User: The target is the PTS system glucose-specific EIIA component from Aeromonadales.

Target sequence: MGLFSFFSKNDDAIDEAKNEADLELLAPVSGTLVPLGEVPDLVISEKLIGDGIAIIPDDSQILAPCSGIVSRLVASNNAFAIRTETGIEVYVTFGIGTSNFSGEGLSSNVGIGDKVETGTPIINIDINNVSDQLESTITSMIVVNSSAPIARVISASGKVVAGQTPCTWVILEDDKVN

Starting minibinder: MTIIEELFEIIKIFTKVVKKYPDDKKLIYDLYDEFDDYLNFVKSKAEHDEKDPKIVKLVEKVKIGMKLVLELLVN

The predicted pose of the binder on its target:
């Protein structure tokens, strides 16, 4: 099992995940998918809070990757989380800020507790105002590993369109049968 | 343990404590302050005594990571 997953892991894992996923996530921003390991943030790149995917964005609007309740919204408007009905929490953070990051140029369309659907606009980016505050525009979507009994998180590669292209599949652990 | 290894361990330990005791805000913020004080000391030494910009950048990444952990898992 592990050996075959290793040799065919991306294509076979994506096909399996699509068939068995408990949650399908759409790209929250248009751009190019990159592995989390390439994000210049240790918590994200080491997957300390969860697995997922990053996106080098080519657009200025971040959408909800799934339906649920807005469970977090940071004061600087660069990050939010959505909790699904099944309890899975999905965290999205735009960019990697400098020490002077204030979030000027970012705005949100939602508040904590709001019900959203996939594709709901969440964050608007005024790139002219925010770009000087960022080390990188790379955007991360993380399935929070403590939010639910996560068995696998599988992500695609390539180019994506926000709110249209599925890019990440989440599989929960099965309940044990004694 | 090298200083690079220590910096990686700080963020890993902080994240582990926050995940294990998410409601114990006194513990979390006391640990955050203690690690942040140590990180400031390491940064100062790397900037002024050793002139090692790689360590300075790594310290900043650890500080940013600890803030992310607080924002995601505590707040």
């Amino acid at each position: 099992m592990g050996l075959f997953s290793f040799f065919s892991k991306n294509d076979d894992a994506i096909d399996e995940a699509k068939n068995e996923a408990d949650l399908e996530l759409l790209a929250p921003v248009s751009g190019t998918l990159v592995p989390l390991g390439e994000v210049p943030d240790l918590v994200i790149s080491e997957k300390l809070i969860g697995d997922g995917i990053a996106i080098i964005p080519d657009d200025s609007q971040i959408l909800a990757p799934c339906s649920g309740i807005v469970s977090r919204l940071v004061a600087s408007n660069n990050a939010f989380a959505i909790r699904t009905e099944t309890g899975i929490e999905v965290y999205v953070t735009f960019g990697i800020g400098t020490s002077n990051f204030s979030g000027e140029g970012l705005s949100s369309n939602v508040g904590i507790g709001d019900k959203v659907e996939t594709g709901t606009p969440i964050i608007n980016i005024d790139i002219n105002n925010v770009s000087d505050q960022l080390e990188s525009t790379i955007t991360s979507m993380i399935v929070v590993n403590s939010s639910a009994p996560i068995a696998r998180v599988i992500s695609a590669s390539g180019k994506v369109v926000a709110g249209q292209t599925p890019c990440t599949w989440v599989i929960l652990e099965d309940d044990k049968v004694n | 343990m090298t200083i690079i290894e220590e910096l990686f361990e700080i963020i890993k330990i902080f994240t582990k404590v926050v995940k294990k005791y998410p409601d114990d805000k006194k513990l979390i913020y006391d640990l955050y302050d203690e690690f942040d004080d140590y990180l400031n000391f390491v940064k100062s030494k790397a900037e002024h005594d050793e002139k090692d910009p790689k360590i300075v950048k790594l310290v900043e990444k650890v500080k940013i990571g600890m803030k992310l952990v607080l924002e995601l898992l505590v707040n």

Every structure and binding outcome discussed here is a computational prediction, not a measurement.

Judge the binder's lysine 19 to valine mutant: does predicted binding drop?

Advisor: No, it is predicted to climb, and the replacement is kept. In helix 1, Lys19 hydrogen-bonds to the backbone of target Leu48, whereas Val19 only grazes target Ser146. The gain may arise elsewhere, as the backbone of binder Val74 now bonds to target Arg72.

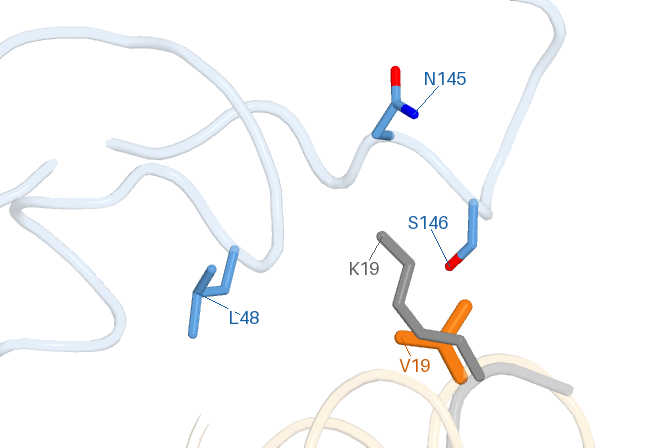
Lysine 19 (gray) to valine (orange), with target Leu48, Asn145 and Ser146 in blue. These views use one predicted model apiece and draw its polar contacts as dashes; the text follows the consensus of the predictions, so the two can differ.

User: Does threonine 15 to isoleucine give the target a stronger partner than the best design so far?

Advisor: Yes, a stronger predicted partner, so Ile15 stays. Both side chains rest against target Leu48 from helix 1. Binder Val19 settles onto target Ser146 while helix 3 loses some packing, so the contacts offer no clear explanation.

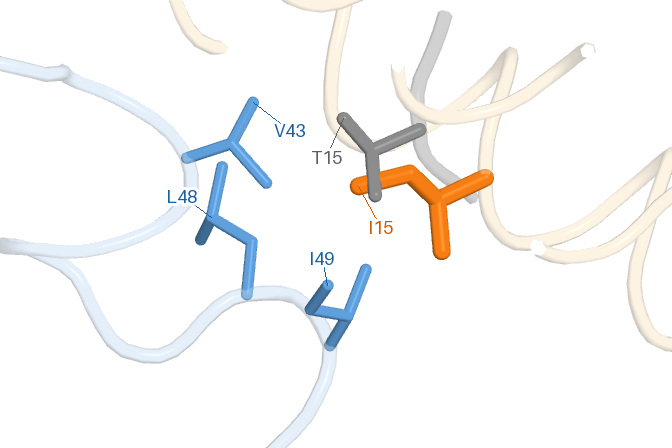
Threonine 15 to isoleucine, with target Val43, Leu48 and Ile49.

User: Is the isoleucine 64 to methionine version a better binder?

Advisor: No, they're predicted to be on par, and Ile64 remains. In helix 3, methionine lies against target Asp41, which isoleucine only brushes, and binder Leu68 regains target Ile44, without evident benefit.

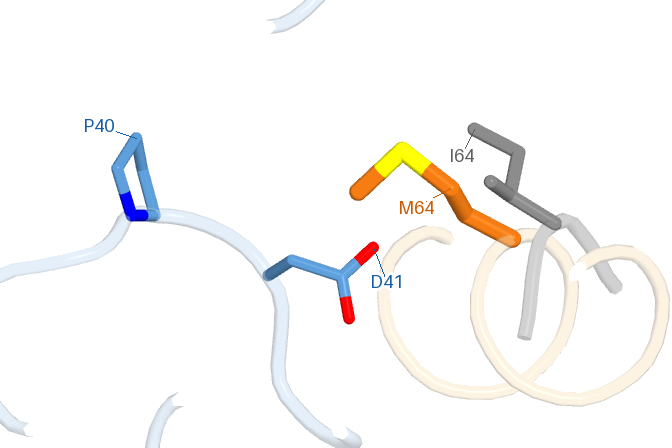
Isoleucine 64 to methionine, with target Pro40 and Asp41.

User: Does binding drop with glutamate 71 to lysine?

Advisor: Yes, predicted binding drops, so Glu71 stays. This helix 3 glutamate packs against target Val74 and bonds through its backbone to target Arg72. Lysine loses that bond and merely skims target Val74 and Ser76. Its positive charge may be unwelcome near the arginine.

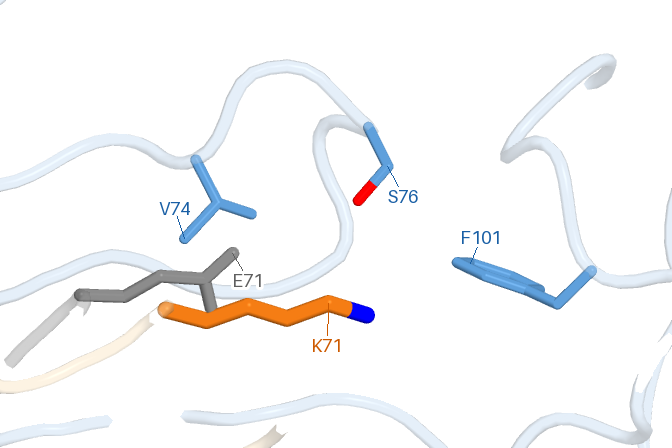
Glutamate 71 to lysine, with target Val74, Ser76 and Phe101.

User: Does leucine 73 to lysine make a stronger partner?

Advisor: No, a far weaker one is predicted, and it is set aside. Leu73, in helix 3, lightly touches target Ile49, Arg72, Val144 and Ser146. The mutant cannot be placed reliably on the target, perhaps because a positive charge suits neither the nonpolar residues nor the arginine.

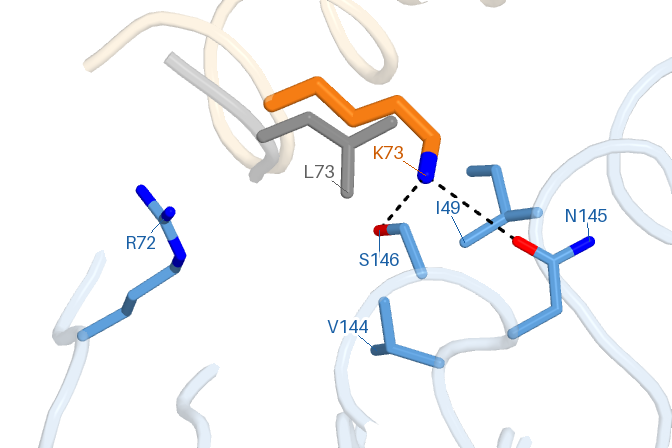
Leucine 73 to lysine, with target Ile49, Arg72 and Val144.

User: Is the lysine 61 to methionine mutant a better binder?

Advisor: No, it's predicted to be far poorer, so Lys61 stays. This helix 3 lysine hardly reaches target Leu42, yet the mutant has no dependable bound arrangement. So slight a contact doesn't explain the loss.

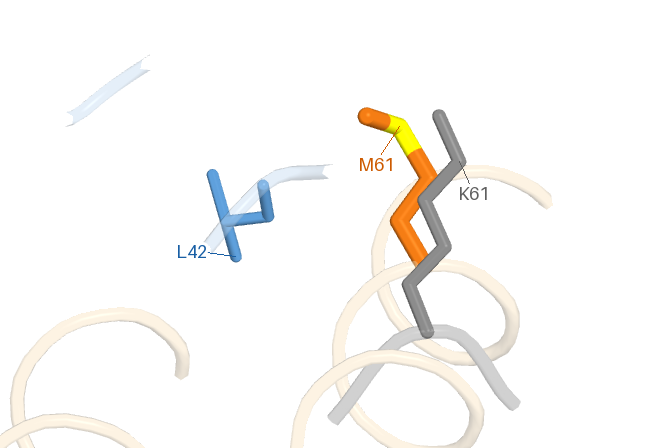
Lysine 61 to methionine, with target Leu42.

User: Judge phenylalanine 8 to asparagine: does binding drop?

Advisor: Yes, predicted binding drops sharply, and Phe8 is retained. Its ring in helix 1 lies against target Leu42 and Glu46. The small, polar asparagine only grazes Leu42, probably leaving that patch uncovered. Binder Val74 also loses its bond to target Arg72.

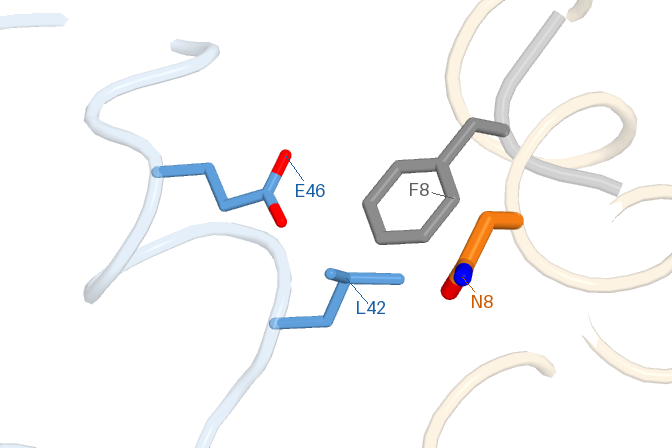
Phenylalanine 8 to asparagine, with target Leu42 and Glu46.

User: Do isoleucine 64 to lysine and leucine 73 to phenylalanine together make a stronger partner?

Advisor: Yes, a stronger one is predicted, and both carry forward. Where the old residues made only glancing contact, Lys64 forms a salt bridge with target Glu135, and Phe73 packs against target Ile49, Tyr91 and Val144, its backbone bonding to target Arg72. Binder Ile15 and Lys61 also gain packing. Either replacement, or both, could be responsible.

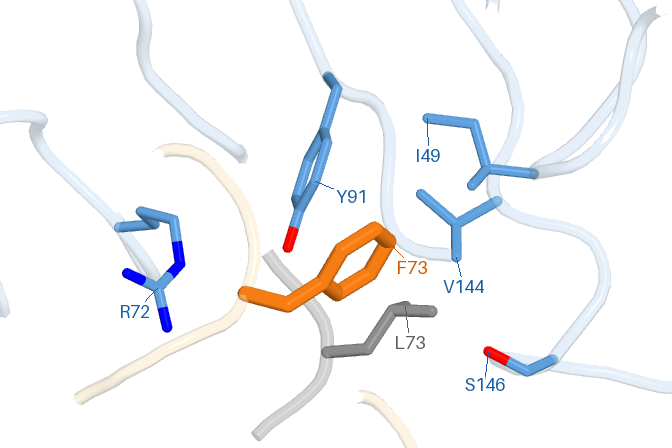
Leucine 73 to phenylalanine, with target Ile49, Arg72, Tyr91 and Val144.

User: Is the leucine 68 to valine version better than the best design so far?

Advisor: No, it's a poorer binder in the prediction, so Leu68 stays. From helix 3, leucine reaches target Val43 and Ile44. Valine only brushes target Asp41 and seems too short for that hydrophobic patch.

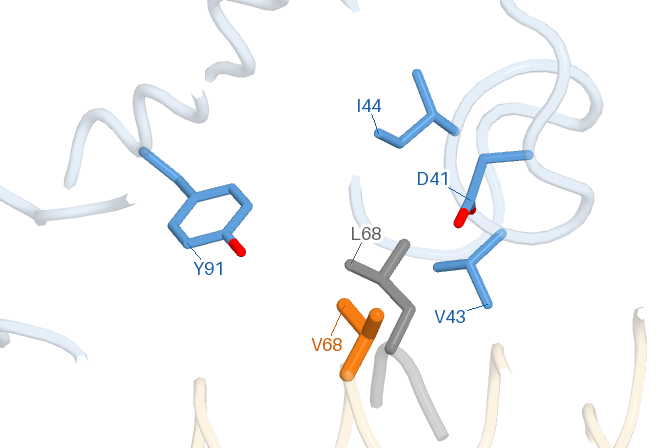
Leucine 68 to valine, with target Asp41, Val43 and Ile44.

User: Does binding drop with valine 19 to methionine?

Advisor: No, predicted binding climbs, and Met19 is adopted. Valine grazes target Ser146, and the longer methionine also skims target Ile49 and Val144. The benefit may be indirect: binder Lys64 gains a hydrogen bond to the target's Pro40 backbone, and binder Glu71 one to target Asn78, although binder Leu68 and Phe73 lose some contacts.

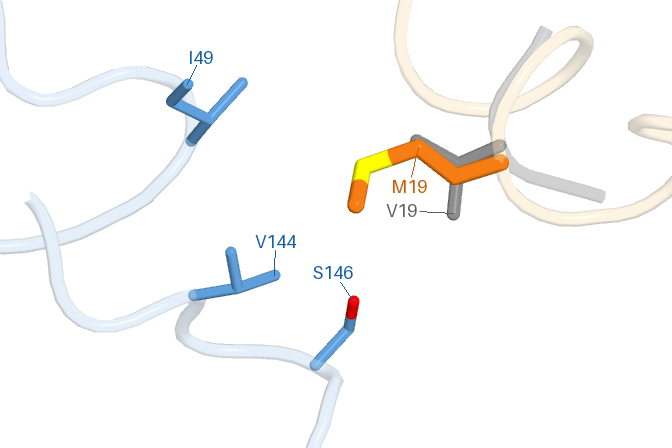
Valine 19 to methionine, with target Ile49, Val144 and Ser146.

User: Does isoleucine 15 to tyrosine give the target a stronger partner?

Advisor: No, a much weaker one is expected, so Ile15 remains. Isoleucine nestles among target Val43, Leu48 and Ile49. With tyrosine no convincing complex emerges, suggesting that the ring is too bulky there.

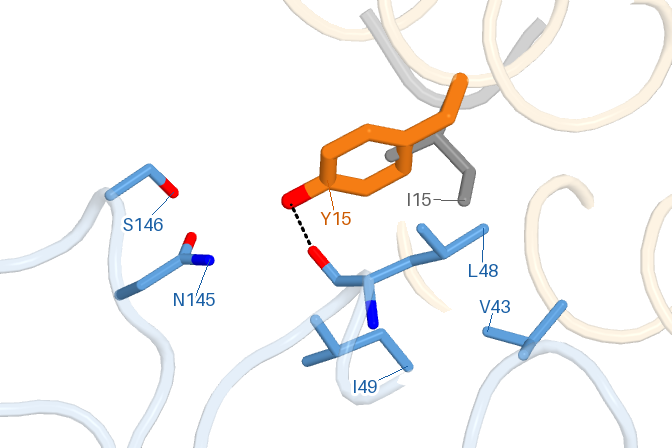
Isoleucine 15 to tyrosine, with target Val43, Leu48 and Ile49.

User: Is the glutamate 71 to tyrosine mutant a better binder?

Advisor: No, they're on par as modelled, so tyrosine is not adopted. Like glutamate, it bonds to target Arg72 and Asn78. It adds packing against target Val74 and Asn78 and a hydrogen bond to target Ser76, but extra contacts bring no clear advantage.

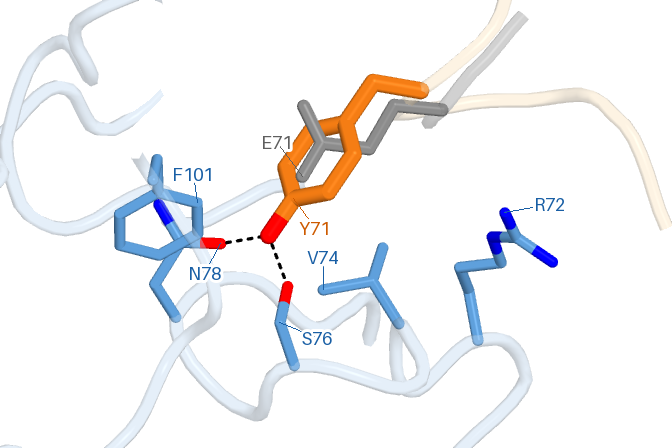
Glutamate 71 to tyrosine, with target Arg72, Val74, Ser76 and Asn78.

User: Judge glutamate 71 to methionine: does binding drop?

Advisor: No, computed binding climbs, and Met71 is kept. It preserves the backbone bond to target Arg72 and trades glutamate's hydrogen bond to target Asn78 for packing against target Val74 and Asn78. Binder Leu68 also regains target Val43. Since tyrosine covers the same residues without a gain, methionine's slim, flexible shape may matter.

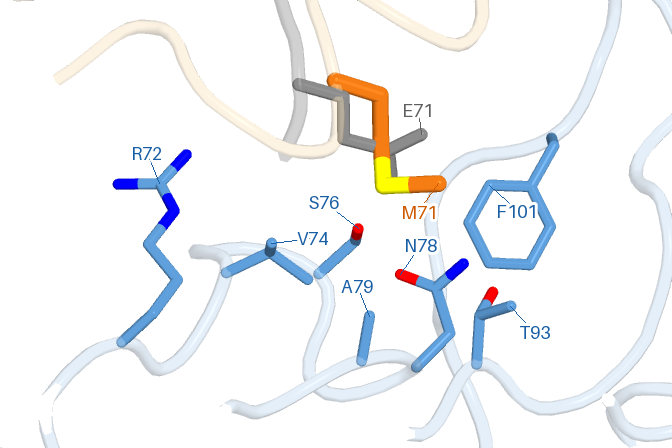
Glutamate 71 to methionine, with target Arg72, Val74 and Asn78.

User: Does leucine 72 to aspartate make the binder a stronger partner?

Advisor: No, a weaker one is predicted, so Leu72 stays. This helix 3 leucine leans on target Tyr91 and bonds through its backbone to target Arg72. Aspartate contacts target Val74 and hydrogen-bonds to Tyr91, but the backbone bonds to Arg72 shift from binder positions 71 and 72 to 73. Partly burying a charge probably costs more than the new bonds return.

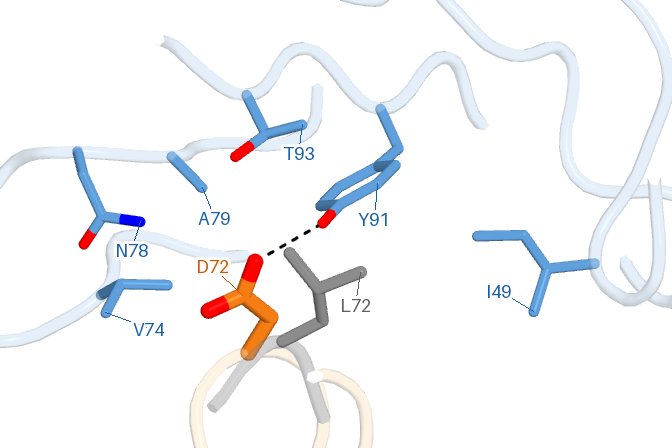
Leucine 72 to aspartate, with target Val74 and Tyr91.

User: Is the lysine 64 to glutamine version a better binder?

Advisor: No, they're predicted to be on par, and Lys64 remains. Glutamine keeps the bond to the target's Pro40 backbone and exchanges the salt bridge with target Glu135 for a hydrogen bond to target Asp41. The salt bridge therefore looks replaceable.

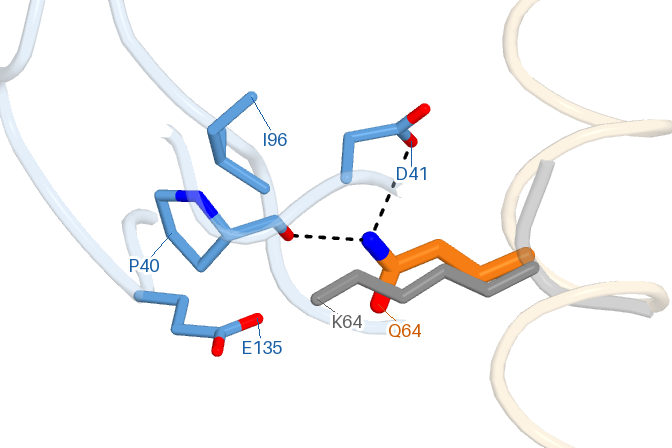
Lysine 64 to glutamine, with target Pro40, Asp41 and Glu135.

User: Does binding drop with phenylalanine 73 to histidine?

Advisor: Yes, it is predicted to drop, so Phe73 stays. Phenylalanine covers target Ile49 and Tyr91. The more polar histidine leaves Ile49 for target Arg72 and hydrogen-bonds to Tyr91, while binder Met71 and Leu72 lose their backbone bonds to that arginine. This site appears to prefer a nonpolar side chain.

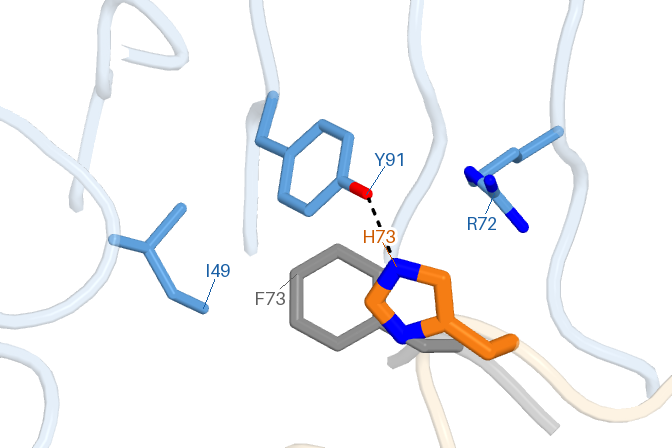
Phenylalanine 73 to histidine, with target Ile49, Arg72 and Tyr91.

User: Does methionine 71 to glutamine make a stronger partner?

Advisor: No, a weaker one is expected, and Met71 remains. Glutamine keeps the backbone bond to target Arg72 and hydrogen-bonds to target Asn78, but gives up methionine's packing against target Val74 and Asn78. Binder Leu68 also loses target Val43. The polar bond apparently fails to compensate.

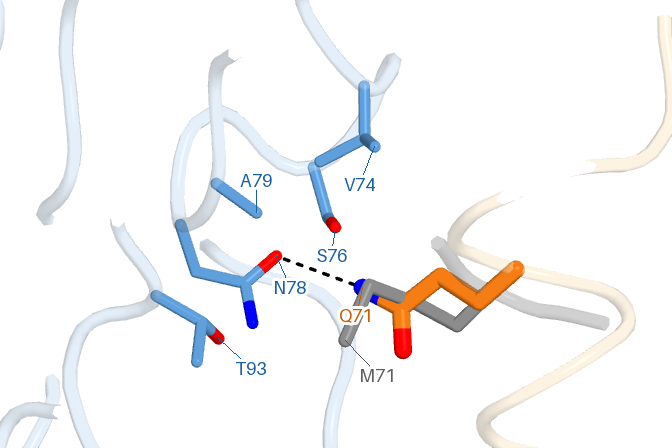
Methionine 71 to glutamine, with target Val74 and Asn78.

User: Is the isoleucine 15 to threonine mutant a better binder?

Advisor: No, the predictions put them on par, so Ile15 stays. Threonine holds target Leu48 but loses target Val43 and Ile49. Binder Lys12 and Met19 pick up Leu48 and Ile49, respectively, which may explain why isoleucine's earlier advantage fades here.

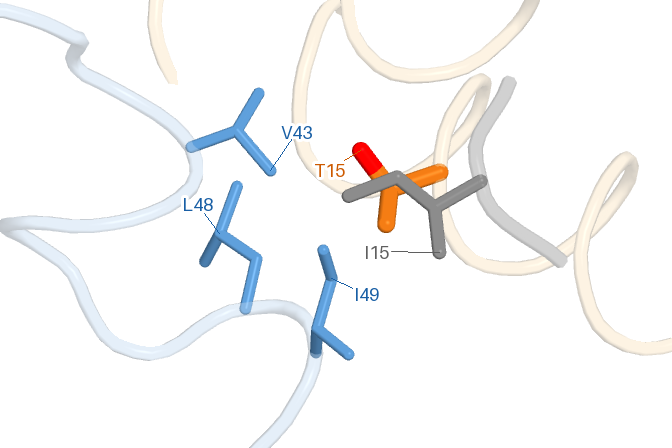
Isoleucine 15 to threonine, with target Val43, Leu48 and Ile49.

User: Which design is best overall, and what does this target want from a binder?

Advisor: The best design is: MTIIEELFEIIKIFIKVVMKYPDDKKLIYDLYDEFDDYLNFVKSKAEHDEKDPKIVKLVEKVKKGMKLVLMLFVN

It carries the replacements Ile15, Met19, Lys64, Met71 and Phe73, and is predicted to bind far better than the start, with a confidently modelled interface.

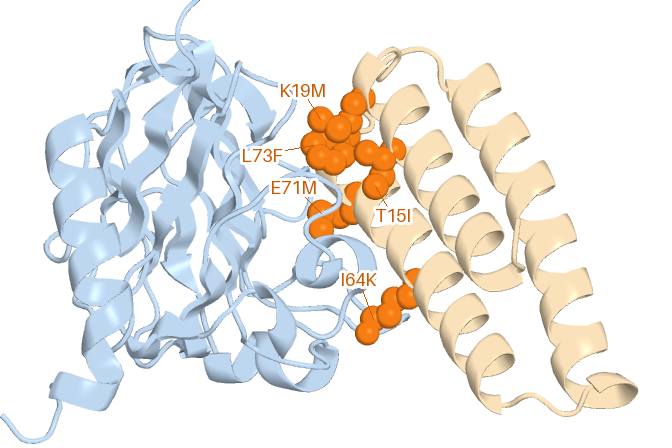
The final complex, with the target pale blue, the binder pale orange and side chains that differ from the start as orange spheres.

The predictions favor a largely hydrophobic face across binder helices 1 and 3. In helix 1, that means an aromatic Phe8 against target Leu42, a compact residue at 15 beside target Leu48, and methionine at 19. In helix 3, it means leucine's reach at 68 toward target Val43 and Ile44, flexible Met71 against target Val74, and nonpolar Leu72 and Phe73 around target Tyr91.

Polar contacts complete the modelled interface. The binder's C-terminal backbone bonds to target Arg72, and lysine or glutamine serves about equally at binder position 64. Binder Lys61 is worth preserving, though the reason is unclear.

In the binder, the predictions disfavor a bulky ring at 15, smaller side chains at 8 and 68, lysine or glutamine at 71, and charged or polar residues at 72 and 73, even when they add a hydrogen bond.